Interviewer: The target is CoA pyrophosphatase from Chitinimonas.

Target sequence: MLILPSHFDGARDWLAKRLDTVKLAPTGDVAPSGEATTPAAVLVPIVLHDSGPTVLFTKRTDKLAKHAGQISFPGGRIELDETPEQAALRETEEEVGIAAQLVMPVGRLAQYVTISGYRVTPVVGLLQPGFEMVLQADEVAEAFEVPLAFLLDKQNFTDKIFNLPEQRTVTYALNWQGRIIWGATAGMLMTLYLTLCSETDIREVD

Starting minibinder: QRELVERYDNLMRQYEEAWERGASREELERLLIEAFRVARELMRLAESEDERYKYVEMADDVVYLIEFLYFNQ

In silico complex, binder last:
Amino acid sequence: MLILPSHFDGARDWLAKRLDTVKLAPTGDVAPSGEATTPAAVLVPIVLHDSGPTVLFTKRTDKLAKHAGQISFPGGRIELDETPEQAALRETEEEVGIAAQLVMPVGRLAQYVTISGYRVTPVVGLLQPGFEMVLQADEVAEAFEVPLAFLLDKQNFTDKIFNLPEQRTVTYALNWQGRIIWGATAGMLMTLYLTLCSETDIREVD
Amino acid sequence: QRELVERYDNLMRQYEEAWERGASREELERLLIEAFRVARELMRLAESEDERYKYVEMADDVVYLIEFLYFNQ
């Protein structure tokens, strides 16, 4: 069980050290196709509430798939001459209105490569509570927060194996109070779990 | 490209109609796999990075829906 330091500087330093120290290979549903991937970045926004840290997610406005609002991290493609951090912060400001200067990037998770063709760099960022949000309603139906402790409990992950053309894929899902997170977002949450918790689990056994 | 975009849109419309009438997972999956193939072909034919990104988003939407079938049974 992970306990992130509750104060900003401690949390920042702890996260930065973990993200720099734990190096995982790129993950996801990569198929060897020879095709170029589209670079993208997402922000994994950790909010430091006094009551415990949370992670912020968006739910997509469901014009295309009326029964399945996609729950994801804010993010999008990396544009020419942008770093993944710049792209993640820009997309977050566009989608949910959080000013980029309120987010402290603290490191990156291993890239997630999707069968759809994205190569996603997840950028972990730290926020204090009390920020203002303005959702871009054409793209984002809502934003919500999930306790980090829930996301770092492996028992909350369900896995399935399914087949798409050219590959067999393991995918994950989590269910927070009826909100189901799956696919690439859940895969990146598994990367987050593996990055933050592996040495903590060892210490608990001791 | 325009013809393939229209085919993609038709397949997604067929998927939504099949979903509303309670079609089998196999029928829903077949429609989505065909839509995925159309989106991948559009990606191959894209003439700019903006076009490719749009088509990657279309493919990603379809993959998300296929996964939804496996997690909401």

Every structure and binding outcome here is computed, and none is measured.

In the first step, is changing binder Trp19 to Tyr, Arg40 to Tyr and Asn72 to Val favourable or unfavourable?

Designer: Unfavourable, by prediction, so the starting design remains the parent, the one we build on. Tyr19 still touches target His67, and Val72 settles against target Ile180 and Trp182. But Tyr40 gives up arginine's salt bridge to target Glu35, and packing thins along target Ser116 to Tyr118. The lost charge pair may matter, though no substitution is isolated.

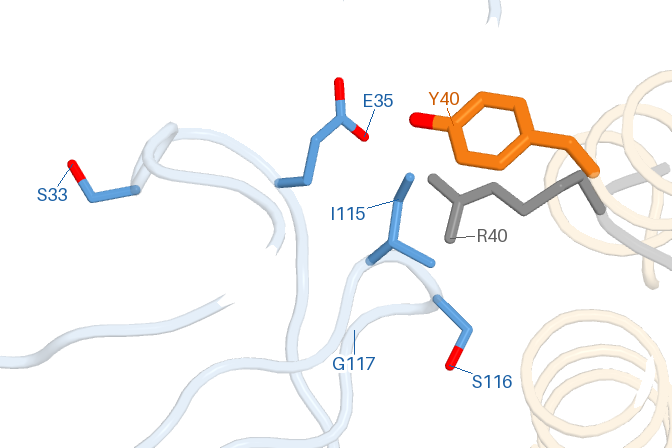
Binder Arg40 to Tyr near target Glu35 and Ile115, with the old side chain gray, the new one orange and target residues blue. In every panel, a dashed line is a polar contact in that particular model; the discussion ignores those that don't recur across predictions.

Interviewer: How does binder Arg52 to Leu fare against the parent?

Designer: It is predicted to fare better and is kept. In helix 3, arginine only grazes target Thr38, whereas leucine rests against target Ala36. A compact nonpolar side chain probably suits that methyl group. A close approach between two negative charges, binder Glu67 and target Asp29, also disappears.

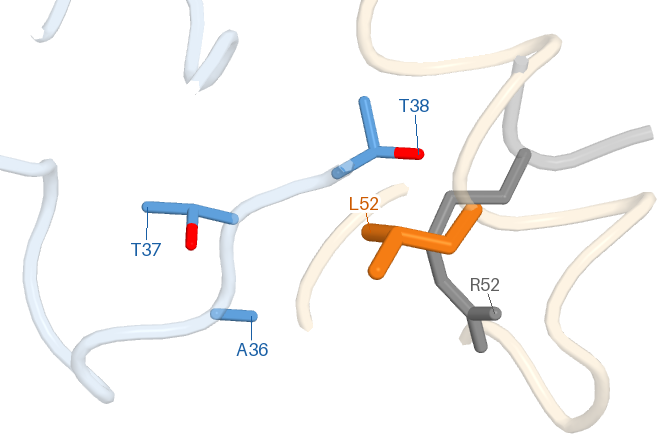
Binder Arg52 to Leu beside target Ala36, Thr37 and Thr38.

Interviewer: Is binder Glu67 to Asp with Phe68 to Asp harmful or helpful?

Designer: Neither, the prediction suggests, so the parent stays. Asp67 keeps contact with target Trp182 but loses target Phe162. Asp68 trades the ring's packing against target His67, Ala68 and Trp182 for a hydrogen bond to that histidine, which may offset the losses.

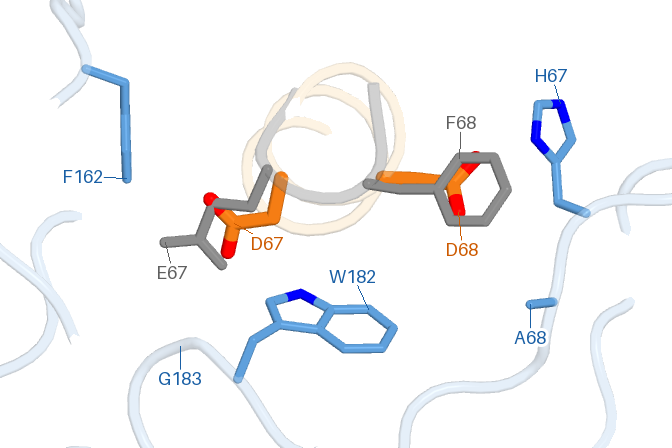
Binder Glu67 to Asp and Phe68 to Asp near target His67, Phe162 and Trp182.

Interviewer: Would you estimate that binder Glu67 to Ile strengthens, weakens or preserves binding?

Designer: Preserves it, by the computed estimate, and it isn't kept. Both side chains lie against target Phe162 and Trp182, so simply removing the charge beside these rings seems to gain little.

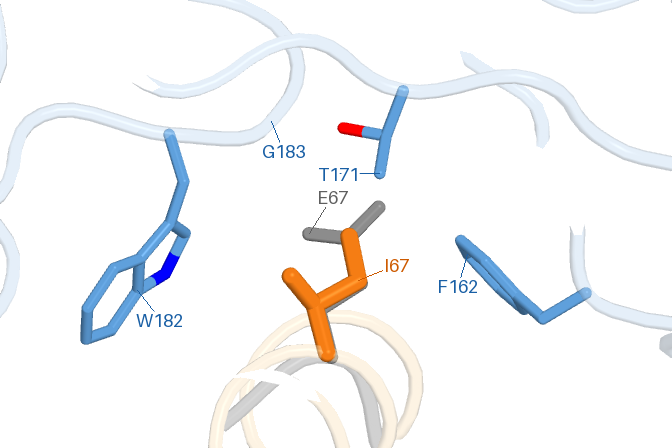
Binder Glu67 to Ile beside target Phe162 and Trp182.

Interviewer: What do binder Tyr64 to Asn and Glu67 to Met do to binding?

Designer: They strengthen predicted binding, and both carry forward. Tyr64 hydrogen-bonds to the target backbone from Ala68 to Gln70 and leans on target Gln70 and Trp182. The smaller Asn64 just hydrogen-bonds to that glutamine. Flexible Met67 retains target Phe162 and Trp182 and also reaches Gly183. It may fit better there, but either substitution could be responsible.

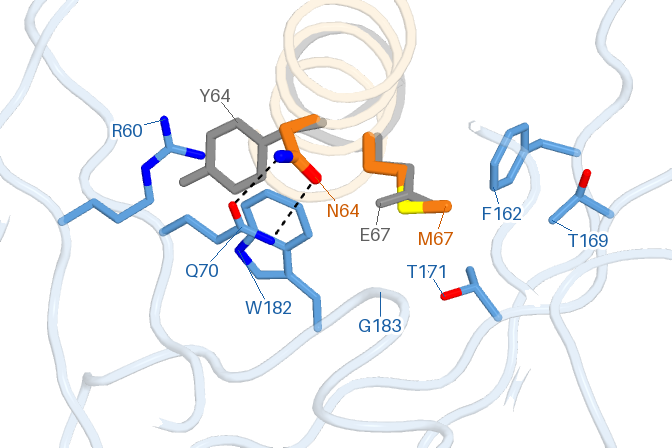
Binder Tyr64 to Asn and Glu67 to Met near target Gln70, Phe162, Trp182 and Gly183.

Interviewer: Is binder Met67 to Trp favourable or unfavourable?

Designer: Neither; it looks neutral in the model, and methionine stays. Tryptophan meets the same target residues, so its bulk apparently adds little, even with binder Phe36 now touching target Pro165.

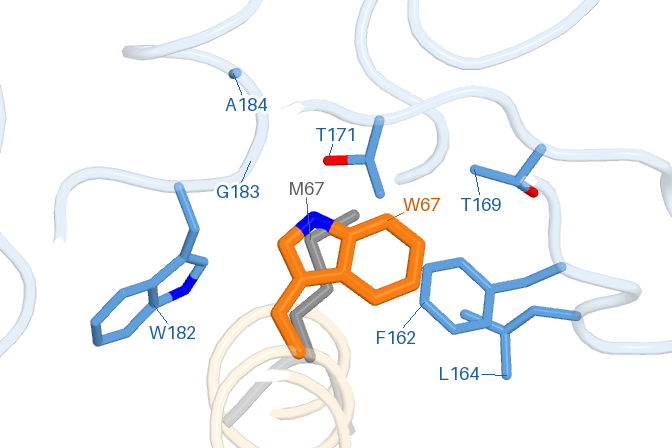
Binder Met67 to Trp beside target Phe162, Trp182 and Gly183.

Interviewer: How does binder Tyr70 to Gln fare?

Designer: Better, as modelled, making it the new parent. Near the end of helix 3, glutamine keeps tyrosine's contact with target Phe162, then reaches target Asn163 and hydrogen-bonds to its backbone. Binder Val63 and Phe71 also gain contact with target Phe162, and Phe71 with target Ile161. The amide plausibly helps seat the helix along this strand.

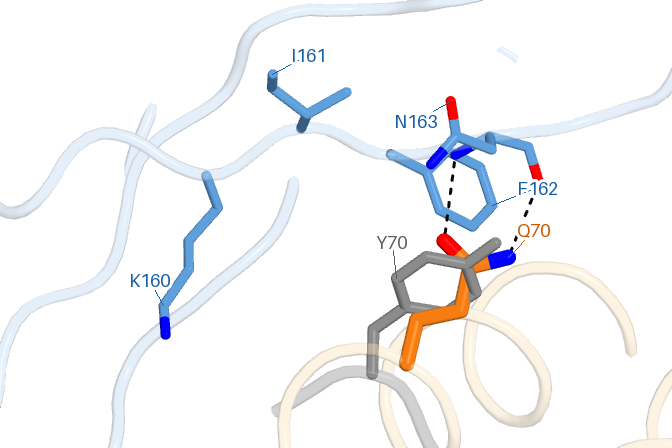
Binder Tyr70 to Gln alongside target Lys160 through Asn163.

Interviewer: Are binder Trp19 to Arg, Arg40 to Lys and Met43 to Gln harmful or helpful together?

Designer: Helpful, according to the prediction, and all are kept. In helix 1, position 19 moves from target His67 to Ala65. In helix 2, Lys40 preserves the salt bridge to target Glu35 and adds a hydrogen bond to the backbone of target Ile115. Gln43 bonds to the backbone of target Ser116, which methionine only brushes. Pairing with this loop's polar backbone may explain the gain, though the contributions can't be separated.

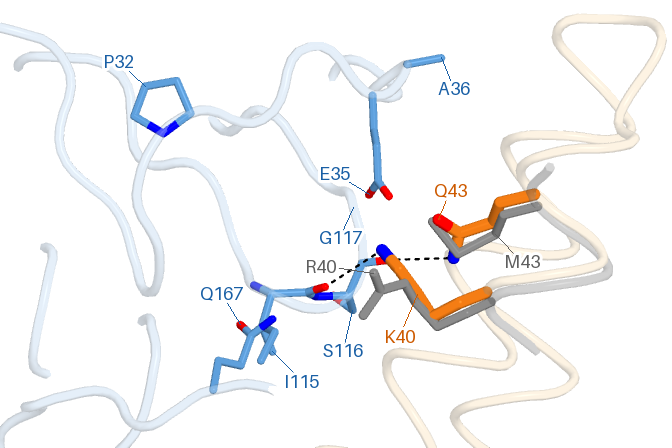
Binder Arg40 to Lys and Met43 to Gln near target Glu35, Ile115 and Ser116.

Interviewer: What is your best estimate for binder Asn64 to Ser?

Designer: Binding is expected to be preserved, and asparagine stays. Serine also hydrogen-bonds to target Gln70, suggesting that either small polar side chain serves. Binder Phe71 loses touch with target Thr171 at no evident cost.

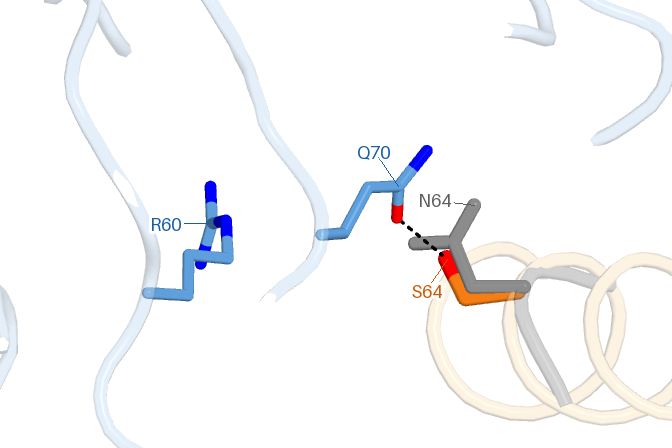
Binder Asn64 to Ser near target Arg60 and Gln70.

Interviewer: What does binder Ala59 to Leu do to binding?

Designer: It weakens modelled binding and is dropped. Both residues sit against target Ser116, but with leucine, binder Lys40 and Gln43 lose their bonds to the backbone of target Ile115 and Ser116. Gln43 switches to the backbone of target Ala36, and binder Phe36 picks up target Pro165. The larger side chain probably crowds the loop around target Ser116.

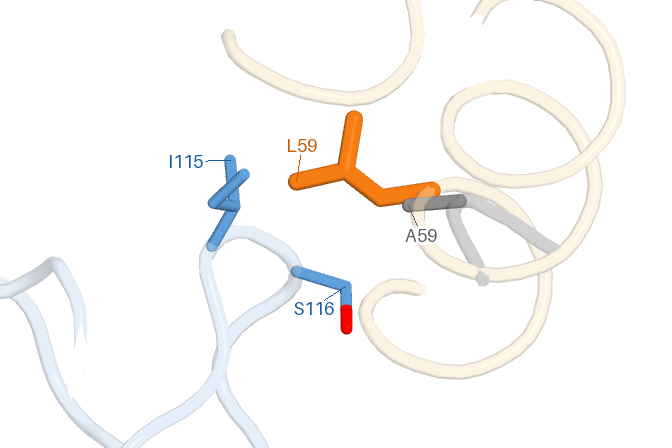
Binder Ala59 to Leu beside target Ile115 and Ser116.

Interviewer: Is binder Val63 to Ile favourable or unfavourable?

Designer: Neither, by prediction, so valine remains. Isoleucine keeps target Ile115 and Phe162 and extends to Leu164. This hydrophobic patch seems to accept an extra carbon without rewarding it.

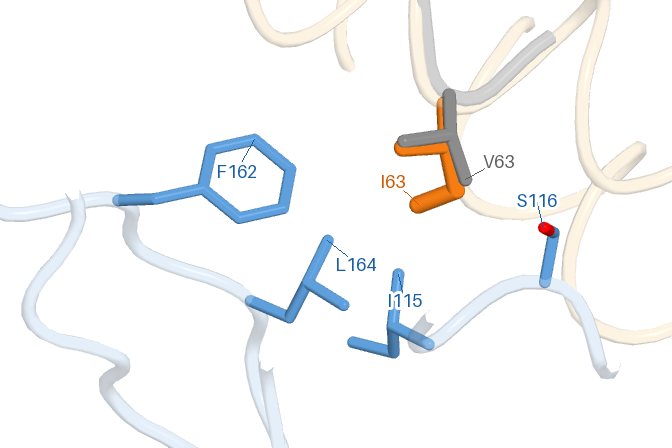
Binder Val63 to Ile among target Ile115, Phe162 and Leu164.

Interviewer: How does binder Asp60 to Leu compare with the parent?

Designer: It fares worse in the model and is set aside. Aspartate, midway along helix 3, hydrogen-bonds to target Ser116 and touches target Tyr118. Leucine still meets the serine but cannot form that bond, and it loses the tyrosine. Among other shifts, binder Asn64 loses its bond to target Gln70, while binder Glu57 gains one to target Tyr118. I infer that the serine's hydroxyl prefers a polar partner.

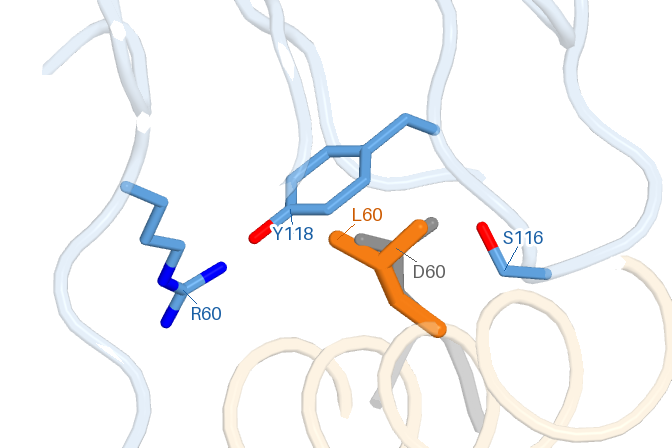
Binder Asp60 to Leu near target Arg60, Ser116 and Tyr118.

Interviewer: Is binder Glu49 to Trp with Asp50 to Trp harmful or helpful?

Designer: Harmful, the prediction suggests, so neither is kept. At the start of helix 3, Trp49 lies against target Arg77, which glutamate hardly reaches. But Trp50 forfeits aspartate's salt bridge to that arginine and finds no stable partner. Binder Leu52 also loses target Thr37 and Thr38, while binder Tyr53 exchanges target Tyr118 for Thr38. Aromatic contact seems a poor replacement for the charge pair, though bulk at either position could contribute.

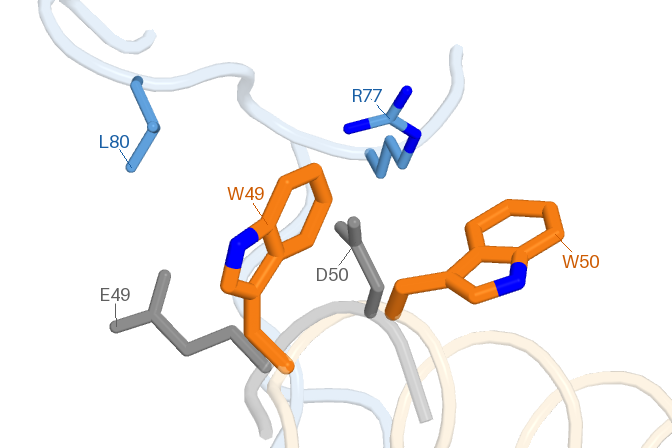
Binder Glu49 to Trp and Asp50 to Trp near target Arg77 and Leu80.

Interviewer: Do binder Glu16 to Leu, Lys40 to Trp and Val56 to Thr strengthen, weaken or preserve binding?

Designer: They weaken it, by the computed estimate, and the parent stands. Leu16 meets target Ala65 and Lys66, where glutamate makes little contact. Thr56 keeps valine's packing and adds a hydrogen bond to target Thr38. Trp40, however, rests on target Pro32, abandoning lysine's links to target Glu35 and Ile115. Hydrogen bonds elsewhere come and go, and binder Leu52 loses packing. As with Tyr40, the missing positive charge is a plausible but unproven cause.

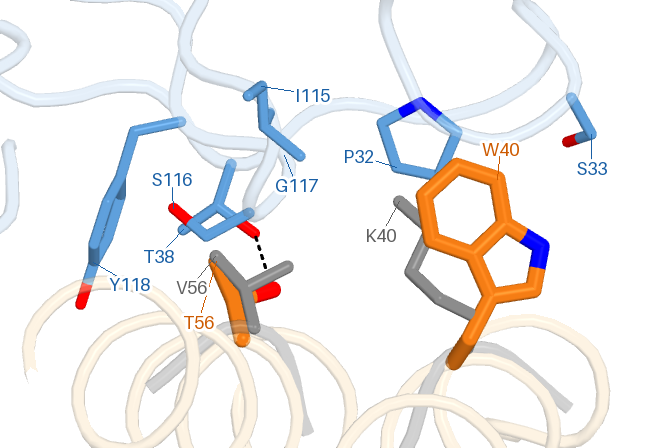
Binder Val56 to Thr and Lys40 to Trp near target Pro32, Thr38 and Ile115.

Interviewer: What does binder Leu65 to Ile do?

Designer: Nothing notable; predicted binding holds steady, and leucine stays. Leucine skims target Ala65 and His67, while isoleucine contacts target Lys66. The position may be too peripheral for such a modest change to matter.

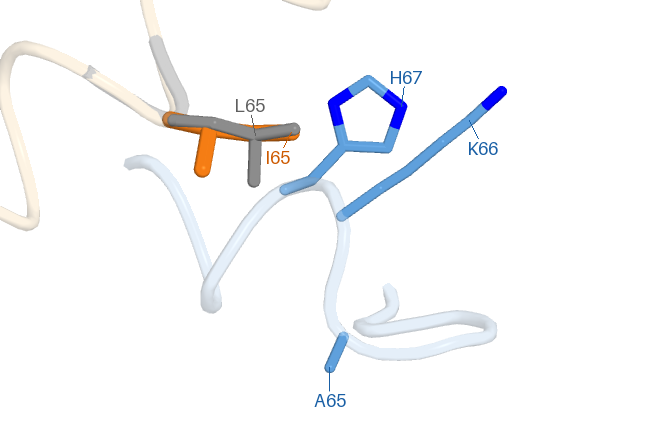
Binder Leu65 to Ile beside target Ala65, Lys66 and His67.

Interviewer: Which design comes out best overall?

Designer: The one combining Trp19 to Arg, Arg40 to Lys, Met43 to Gln, Arg52 to Leu, Tyr64 to Asn, Glu67 to Met and Tyr70 to Gln. It is predicted to be far better than the start, with a confidently modelled interface.

Final sequence: QRELVERYDNLMRQYEEARERGASREELERLLIEAFRVAKELQRLAESEDELYKYVEMADDVVNLIMFLQFNQ

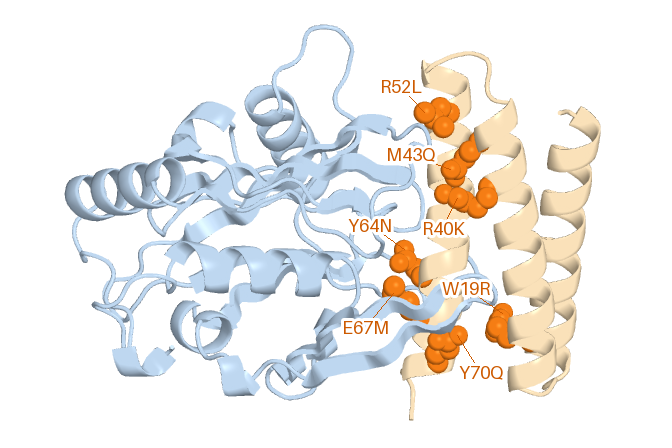
The final complex, with the target pale blue, the binder pale orange and side chains that differ from the start as orange spheres.

Interviewer: What does this target want from a binder?

Designer: The predictions favour nonpolar and aromatic contacts along helix 3. Binder Leu52, Tyr53 and Val56 cover the patch around target Thr38 and Tyr118, while binder Val63, Ile66, Met67 and Phe71 gather around target Phe162, the latter two also reaching target Trp182. Extra bulk at binder 63 or 67 brings no clear benefit.

They also favour polar side chains that reach the target backbone: binder Gln70 to target Asn163 and, on evidence from combined substitutions, binder Lys40 and Gln43 to target Ile115 and Ser116. Binder Asp60 suits the hydroxyl of target Ser116, and Asn or Ser at binder 64 suits target Gln70. Charges are paired, with binder Arg37, Lys40 and Asp50 facing target Glu166, Glu35 and Arg77, respectively.

The predictions argue for keeping binder Ala59 small and Asp60 polar, since leucine does worse at each. More tentatively, because these substitutions come with others, they argue against trading the salt bridges at binder 40 and 50 for aromatic rings.